Interviewer: The target is a winged helix-turn-helix transcriptional regulator from bacteria, and the binder is a nanobody. The target sequence is: MFERCLYFNSNALVRKVNQTWKQAFKEVGLSPSHAYLLRLVIATPGLSQQMIADELNLEKSTVTRFIDKMEGEGYLTREILSNRQTREHNIYPTDKALALSDKLEAIGDRLYADMLNAVGDDDLKQLVSALRQTSEKF

The starting nanobody, numbered sequentially from its first residue like the target, is: QVQLVESGGGLVRPGGSLRLSCAASGSVGNIYLFGWYRQAPGKQRELVARIYMLGITNYADSVKGRFTISRDNAKNAVYLQMNSLKPEDTAVYYCNAIIREKKYKAYWGQGTQVTVSS

Predicted structure:
């Protein structure tokens, strides 16, 4: 009935993707959203909250809430390291987050391999490319 | 011991160009962040540009479109290409690096003078 509808089909897919990702990241006790925040900060220590928001394509208020939670769980810290007079705070991973890095990346790699197997390499690449291009038009 | 050594400063006329270089030496681990800061007489030190390990950059509004930061991870070096220089760019320019040994620590160079004058 709704085969042509972008809203209907994208939401149906997202629900299944979210279920799969949520189950995969249960192994480390993190939501997929928090895991992706940690993966970004581990790969690129010292970003500001605005730069994190831009990289994750999220609202700054959402990123602040995620950072607050991850800081409270001991994964991230706010630091002033460059110029004491500016008191500029940027986001760094703790030893706890760094110790989790290999496991986080392994889960991501497994999920990608599972999608390649289920969808096929060409179909997955075309789908992801189309999603990225369509998102840019809004 | 990590040391940052800047070079490339000097005197240049308005509209001119300079290229600053900074290399980290010593027992250097991963350099997560390089930055260039500057301090003019009587002013606070301010950010000019930053570049992260994966190539993400951040520029002060006053230098966007005129300055370009880049890094060479193999040489542990950072560069600042400064074009269309103005008298207000006159300052001591400092190289900065964030390195993790046991903790995240900021390292600073000694500074190099850039003077833009007729």
């Amino acid at each position: 009935m709704f085969e042509r509808c972008l809203y209907f089909n994208s939401n149906a897919l997202v629900r299944k993707v979210n279920q799969t990702w949520k189950q995969a990241f249960k192994e480390v006790g993190l939501s997929p959203s928090h895991a992706y925040l940690l993966r970004l900060v581990i790969a690129t220590p010292g970003l500001s909250q605005q730069m994190i928001a831009d990289e994750l394509n999220l609202e700054k208020s959402t990123v602040t809430r995620f950072i607050d939670k991850m800081e409270g769980e001991g994964y991230l810290t706010r630091e002033i390291l460059s110029n004491r007079q500016t008191r500029e705070h940027n986001i760094y991973p703790t030893d706890k987050a760094l110790a989790l890095s290999d496991k986080l990346e392994a889960i991501g790699d497994r999920l990608y391999a599972d999608m390649l197997n289920a969808v096929g390499d060409d179909d997955l690449k075309q789908l992801v490319s189309a999603l990225r291009q369509t998102s840019e038009k809004f | 011991q990590v040391q940052l050594v800047e070079s490339g400063g000097g005197l240049v006329r308005p509209g001119g160009s300079l290229r600053l270089s900074c290399a980290a030496s010593g027992s250097v681990g991963n350099i997560y962040l390089f930055g260039w800061y500057r301090q003019a007489p009587g002013k606070q030190r301010e950010l000019v540009a930053r570049i992260y390990m994966l190539g993400i950059t951040n520029y002060a509004d006053s230098v966007k479109g005129r300055f370009t930061i880049s890094r060479d991870n193999a040489k542990n070096a950072v560069y600042l290409q400064m074009n269309s220089l103005k008298p207000e760019d006159t300052a001591v320019y400092y190289c900065n690096a964030i390195i993790r040994e046991k903790k995240y620590k900021a390292y600073w160079g000694q500074g190099t003078q850039v003077t833009v004058s007729s």

Designer: Everything said here about structure or binding is computed; no experiment has yet checked any of it.

Interviewer: Round one is A106M, a single substitution late in CDR3. Is it likely to be harmful to binding?

Designer: Yes, it is predicted to be harmful, so the template stays as it is. Methionine is much longer than alanine and more greasy, which could help only if a suitable surface lay within reach. Neither the template nor the variant has a reliable modelled pose, so no contact explains the loss.

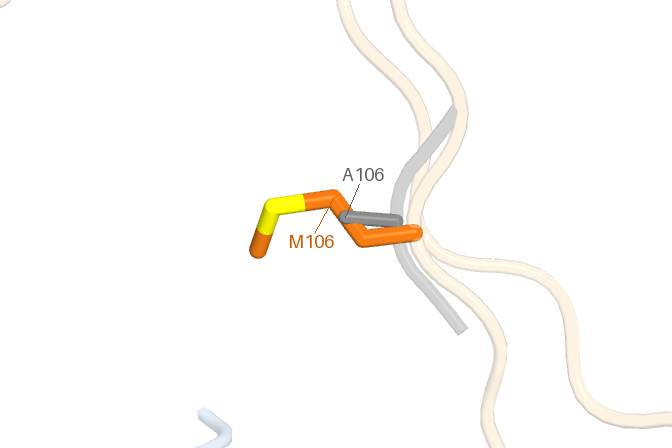
Close-up of A106M, with the old side chain in gray and the new one in orange; target residues would be blue, but none is close enough to be drawn. Here and below, any dashes link polar atoms that lie close in one sampled model; only those that persist from model to model count as bonds in the text.

Interviewer: Round two pairs R50Q in CDR2 with Y104R in CDR3. If both went into the binder, would the complex be more or less stable?

Designer: Less stable, by prediction, and neither substitution is kept. R50Q removes a positive charge but leaves a polar side chain; Y104R swaps an aromatic ring for a flexible, charged chain. The two changes arrive together, so the loss can't be pinned on either one, and the placement is too uncertain to show which contacts change.

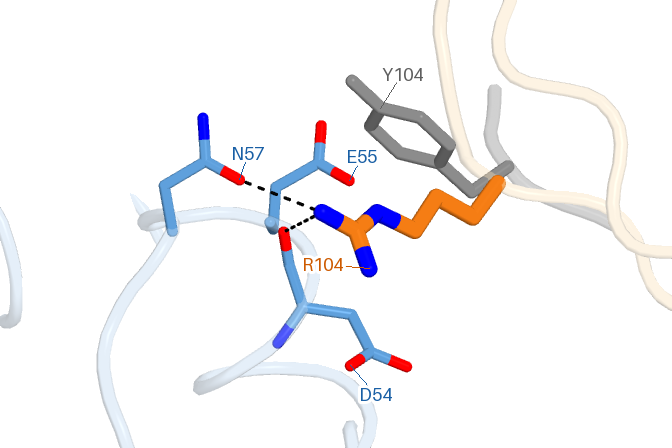
Close-up of Y104R, with target residues Asp54, Glu55 and Asn57.

Interviewer: Round three is R50K/A106V, touching CDR2 and CDR3 again. Better binder, worse binder, or equivalent?

Designer: Worse binder, according to the model, and the template is unchanged. Lysine keeps the positive charge at 50 but lacks arginine's broad, flat end group, while valine adds a modest greasy branch at 106. Again the pair can't be separated, and there is no dependable pose from which to explain it.

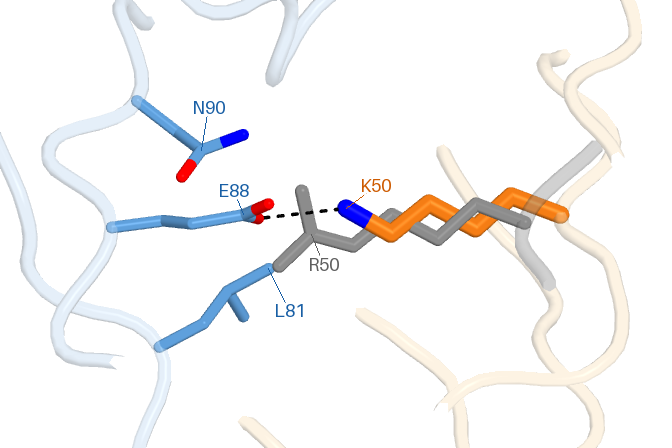
Close-up of R50K, with target residues Leu81, Glu88 and Asn90.

Interviewer: Round four is M53W, alone in CDR2. Is it likely to be harmful?

Designer: Likely harmful, yes, in the predictions, and Met53 remains. The substitution replaces a slim, flexible side chain with a wide, rigid one. That bulk may be hard to accommodate, but this is only an inference, since the modelled contacts are not settled before or after.

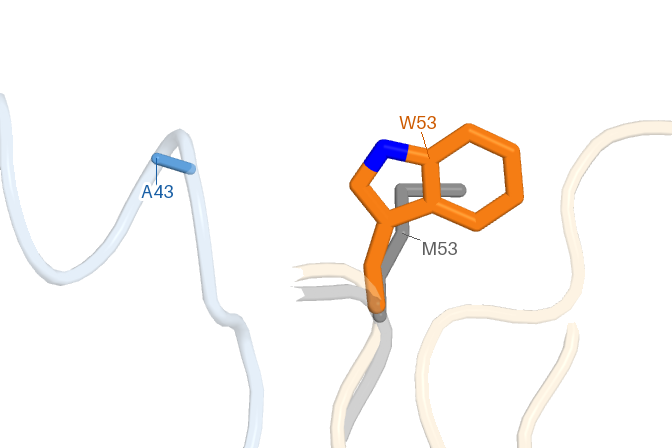
Close-up of M53W, with target residue Ala43.

Interviewer: Round five combines T57F, at the end of CDR2, with Y104M in CDR3. More stable or less?

Designer: Less stable, the model expects, so both original residues stay. T57F trades a small polar side chain for a large aromatic one, and Y104M gives up a ring for a flexible greasy chain. Position 104 has now lost its aromatic ring in two losing rounds, but each time with a partner substitution, so that is a hint and not a finding. No trustworthy contacts are available to settle it.

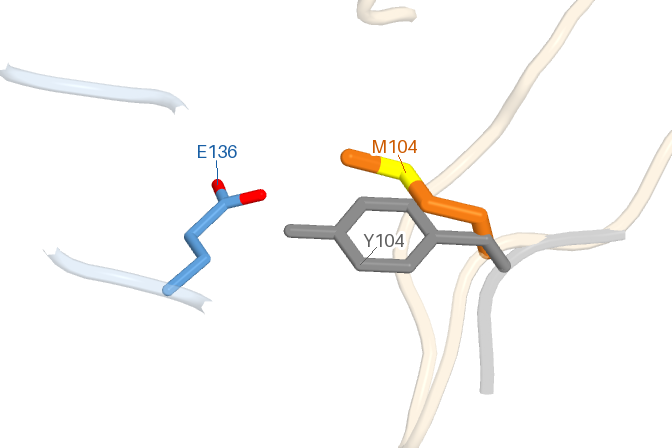
Close-up of Y104M, with target residue Glu136.

Interviewer: Round six is R100W in CDR3, on its own. How does it rate: better, worse or equivalent?

Designer: A worse binder, by prediction, and Arg100 is retained. Tryptophan offers a large aromatic surface but no positive charge. Losing that charge may be what hurts, though without a confident pose no particular partner on the target can be named.

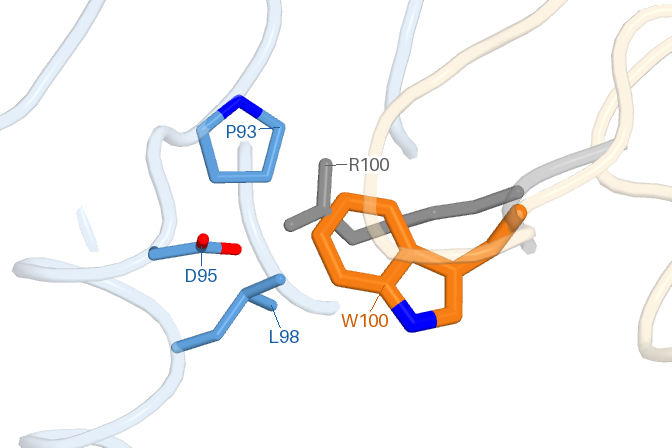
Close-up of R100W, with target residues Pro93, Asp95 and Leu98.

Interviewer: Round seven is L33Y/R100H, so CDR1 changes along with that same arginine. Is the pair likely to be harmful?

Designer: Yes, the pair is predicted to be harmful, and the template carries on without it. Tyr33 would be larger and more polar than the leucine. His100 is shorter than arginine and usually only partly charged, which fits the idea that a full positive charge is useful at 100. L33Y could equally be responsible, and the contacts are too uncertain to decide.

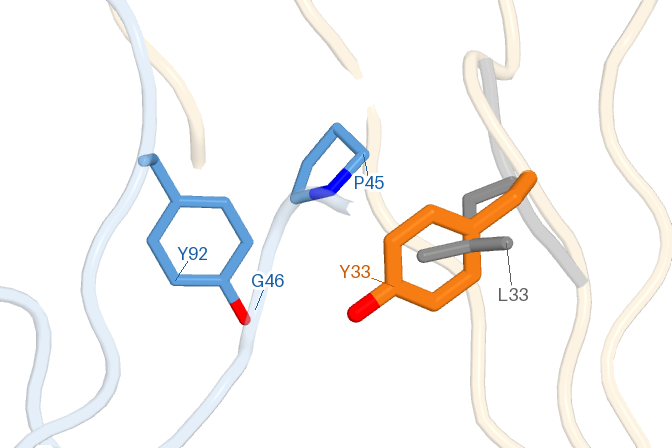
Close-up of L33Y, with target residues Pro45, Gly46 and Tyr92.

Interviewer: Round eight is Y52I in CDR2. With it in place, is the complex more or less stable?

Designer: Less stable, as modelled, and Tyr52 stays. Isoleucine is greasy but has neither the aromatic ring nor the hydroxyl group. Losing one or both is a plausible reason, since this substitution stands alone, but the pose is still not firm enough to say what the tyrosine touches.

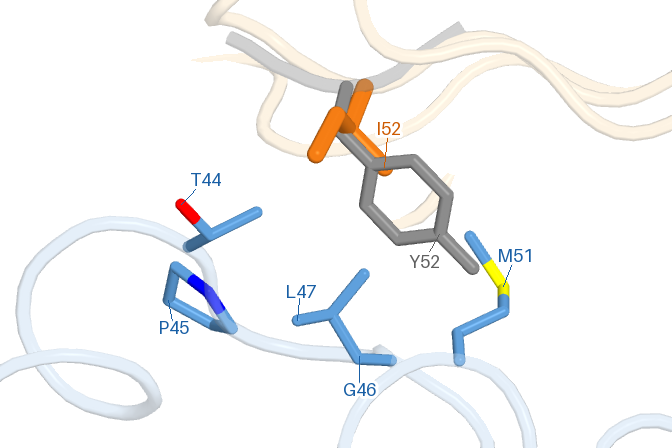
Close-up of Y52I, with target residues Thr44, Pro45, Gly46, Leu47 and Met51.

Interviewer: Round nine is Y104W in CDR3. Better binder, worse binder, or equivalent?

Designer: Better binder, by prediction, and Trp104 joins the template. The tyrosine had no well-defined contacts. The tryptophan does: it packs against target residues Pro45, Tyr92 and Pro93, and its side chain hydrogen-bonds to the backbone of Pro93. A likely reason is that tryptophan combines a broad aromatic face with a polar N–H group, which suits a patch of prolines and a tyrosine.

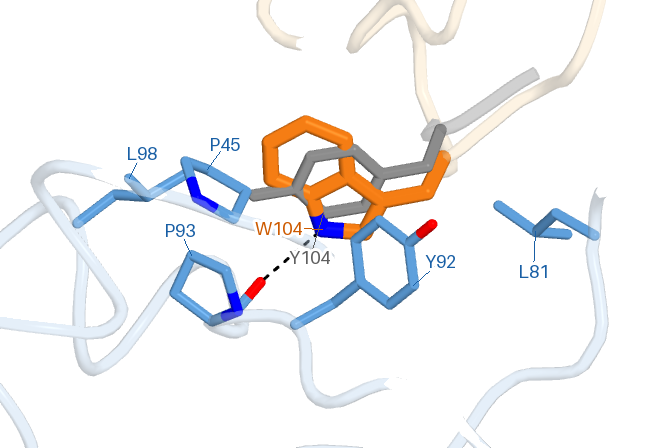
Close-up of Y104W, with target residues Pro45, Leu81, Tyr92, Pro93 and Leu98.

Interviewer: Round ten builds on that with I98T/K105Y, on either side of the new tryptophan in CDR3. Harmful to binding?

Designer: No, likely beneficial in the predictions, and both substitutions are carried forward. Ile98 had packed on the target's Leu81 and Tyr92; Thr98 only grazes Ile80 and Tyr92. Lys105 had brushed against Leu81, whereas Tyr105 packs on Leu81 and Ser82.

The whole pose also moves. The binder's Tyr37 gives up Ser82 for packing and a hydrogen bond with the target's Glu88. Contacts from the binder's Gln44 to Gln85 and from its Leu54 to Ala43 disappear, and its Arg45 ends up near the target's Arg84, a pairing of like charges. The larger surface of Tyr105 may outweigh the weaker contact at 98, but the shift and the paired changes leave that open.

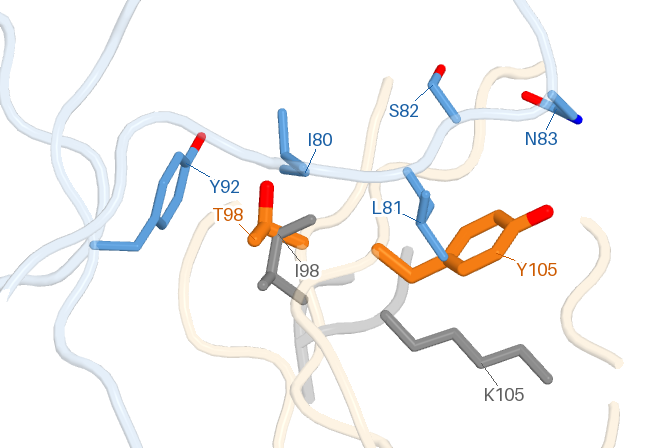
Close-up of I98T/K105Y, with target residues Ile80, Leu81, Ser82, Asn83 and Tyr92.

Interviewer: Round eleven changes that new tyrosine: Y105P. More stable or less?

Designer: Much less stable, the model predicts, so Tyr105 stays. The tyrosine's packing on target residues Leu81 and Ser82 is lost, and the variant has no convincing pose at all. Proline removes the aromatic ring and also restricts the backbone, so either effect could contribute.

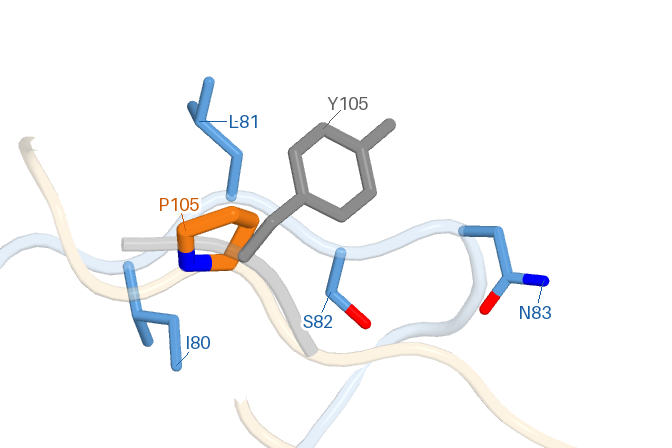
Close-up of Y105P, with target residues Ile80, Leu81, Ser82 and Asn83.

Interviewer: Round twelve is W104F, which keeps an aromatic ring at 104. Better, worse or equivalent?

Designer: A far worse binder, by prediction, and Trp104 is kept. Phe104 still packs on the target's Pro45, Ile80, Tyr92 and Pro93, and the backbone hydrogen bond with Leu81 survives. What goes is the side chain's hydrogen bond to the backbone of Pro93, which phenylalanine has no polar group to make.

Nearby, the binder's Arg100 gains packing on the target's Leu98, while its Ala106 loses packing on Ile80. The missing hydrogen bond is a reasonable explanation, though it may not account for the full size of the drop.

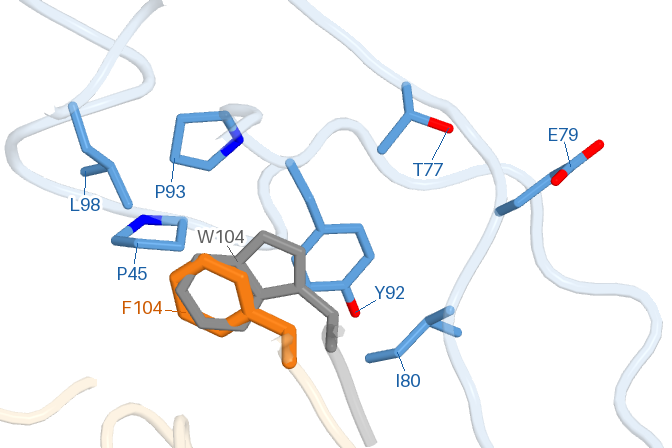
Close-up of W104F, with target residues Pro45, Thr77, Glu79, Ile80, Tyr92, Pro93 and Leu98.

Interviewer: Round thirteen is T98L/A106M. The methionine returns, now with a leucine at 98. Likely harmful?

Designer: No, likely beneficial, as modelled, and the template takes on both. Thr98 merely grazed the target's Ile80 and Tyr92; Leu98 packs on Pro45 and Tyr92. Met106 packs on Ile80, as the alanine did, and keeps the backbone hydrogen bonds to Leu81 and Ser82 while adding one with Asn83.

Greasy contact at 98 is a plausible gain, but the two changes aren't separated. A106M alone was predicted to hurt the starting design, so its value seems to depend on its surroundings.

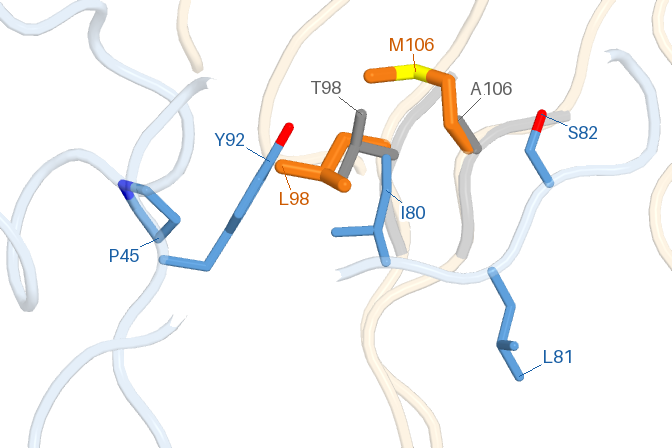
Close-up of T98L/A106M, with target residues Pro45, Ile80, Leu81, Ser82 and Tyr92.

Interviewer: Round fourteen is L98K/R100S, both in CDR3. Does the complex become more or less stable?

Designer: Far less stable, according to the predictions, and the template keeps Leu98 and Arg100. In the template, Leu98 packs on the target's Pro45 and Tyr92, and Arg100 forms a salt bridge with Asp95. With both replaced, the model no longer settles on a pose. Lysine puts a charge where a greasy side chain had packed, and serine can't form the salt bridge. Either loss could matter, and their shares are unknown.

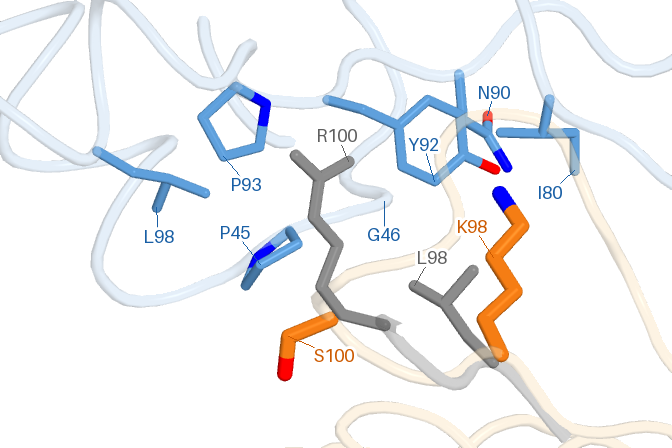
Close-up of L98K/R100S, with target residues Pro45, Gly46, Ile80, Asn90, Tyr92, Pro93 and Leu98.

Interviewer: Round fifteen is F34W in CDR1 with L54I in CDR2. Better binder, worse binder, or equivalent?

Designer: Equivalent, by prediction, and the template is left alone. Position 34 has no lasting contact with the target as either phenylalanine or tryptophan. At 54, leucine just grazes the target's Ala43, while isoleucine packs on Thr44. One small greasy contact replacing another fits a flat result.

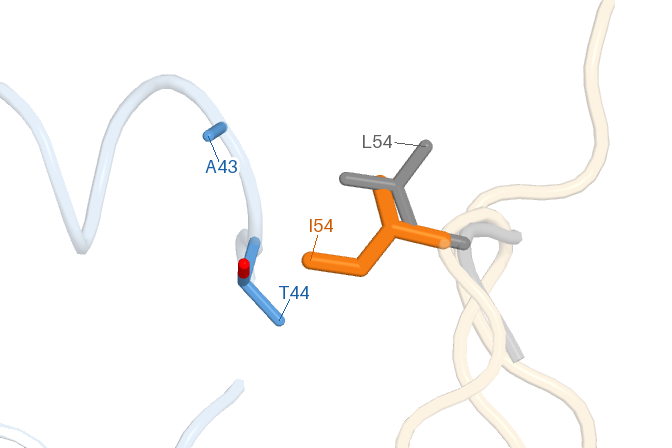
Close-up of L54I, with target residues Ala43 and Thr44.

Interviewer: So which design comes out on top?

Designer: The template from round thirteen. It differs from the start by I98L, Y104W, K105Y and A106M, and it is predicted to be a far better binder, with moderate confidence in the modelled interface. Its sequence is: QVQLVESGGGLVRPGGSLRLSCAASGSVGNIYLFGWYRQAPGKQRELVARIYMLGITNYADSVKGRFTISRDNAKNAVYLQMNSLKPEDTAVYYCNALIREKKWYMYWGQGTQVTVSS

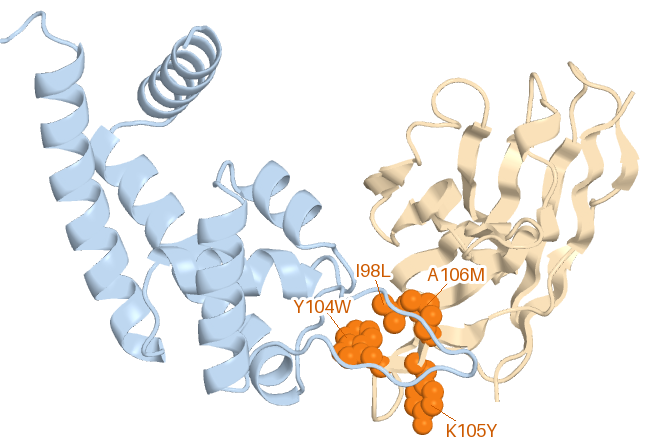
The whole final complex, with the target in pale blue, the nanobody in pale orange and the side chains that differ from the start as orange spheres.

Interviewer: What does this target want from a binder?

Designer: The predictions favor a CDR3 that is largely greasy and aromatic, anchored by a few polar contacts. Position 104 is the clearest case: tryptophan, with both its broad ring and its hydrogen bond to Pro93, is preferred over tyrosine and strongly over phenylalanine. Position 105 favors tyrosine, which packs on Leu81, and proline there is best avoided.

At 98, leucine suits Pro45 and Tyr92, and a charged lysine looks risky, though every change there came with a partner. Methionine at 106 works beside Leu98 but not alone in the starting design, so it should be judged in context.

Charge matters at the edges. Arg100 pairs with the target's Asp95, and every round that replaced it did worse, although only tryptophan was tested alone. Arg50 pairs with Glu88; glutamine and lysine both appeared in losing rounds, each with a partner, so keeping arginine is the cautious choice.

In CDR2, Tyr52 packs on Thr44, Gly46, Leu47 and Met51 and hydrogen-bonds to the backbone of Gly46, which isoleucine's side chain can't do. Tryptophan at 53 is also disfavored, for reasons the contacts don't show. Positions 34 and 54 seem tolerant of similar greasy side chains, so they offer less to gain.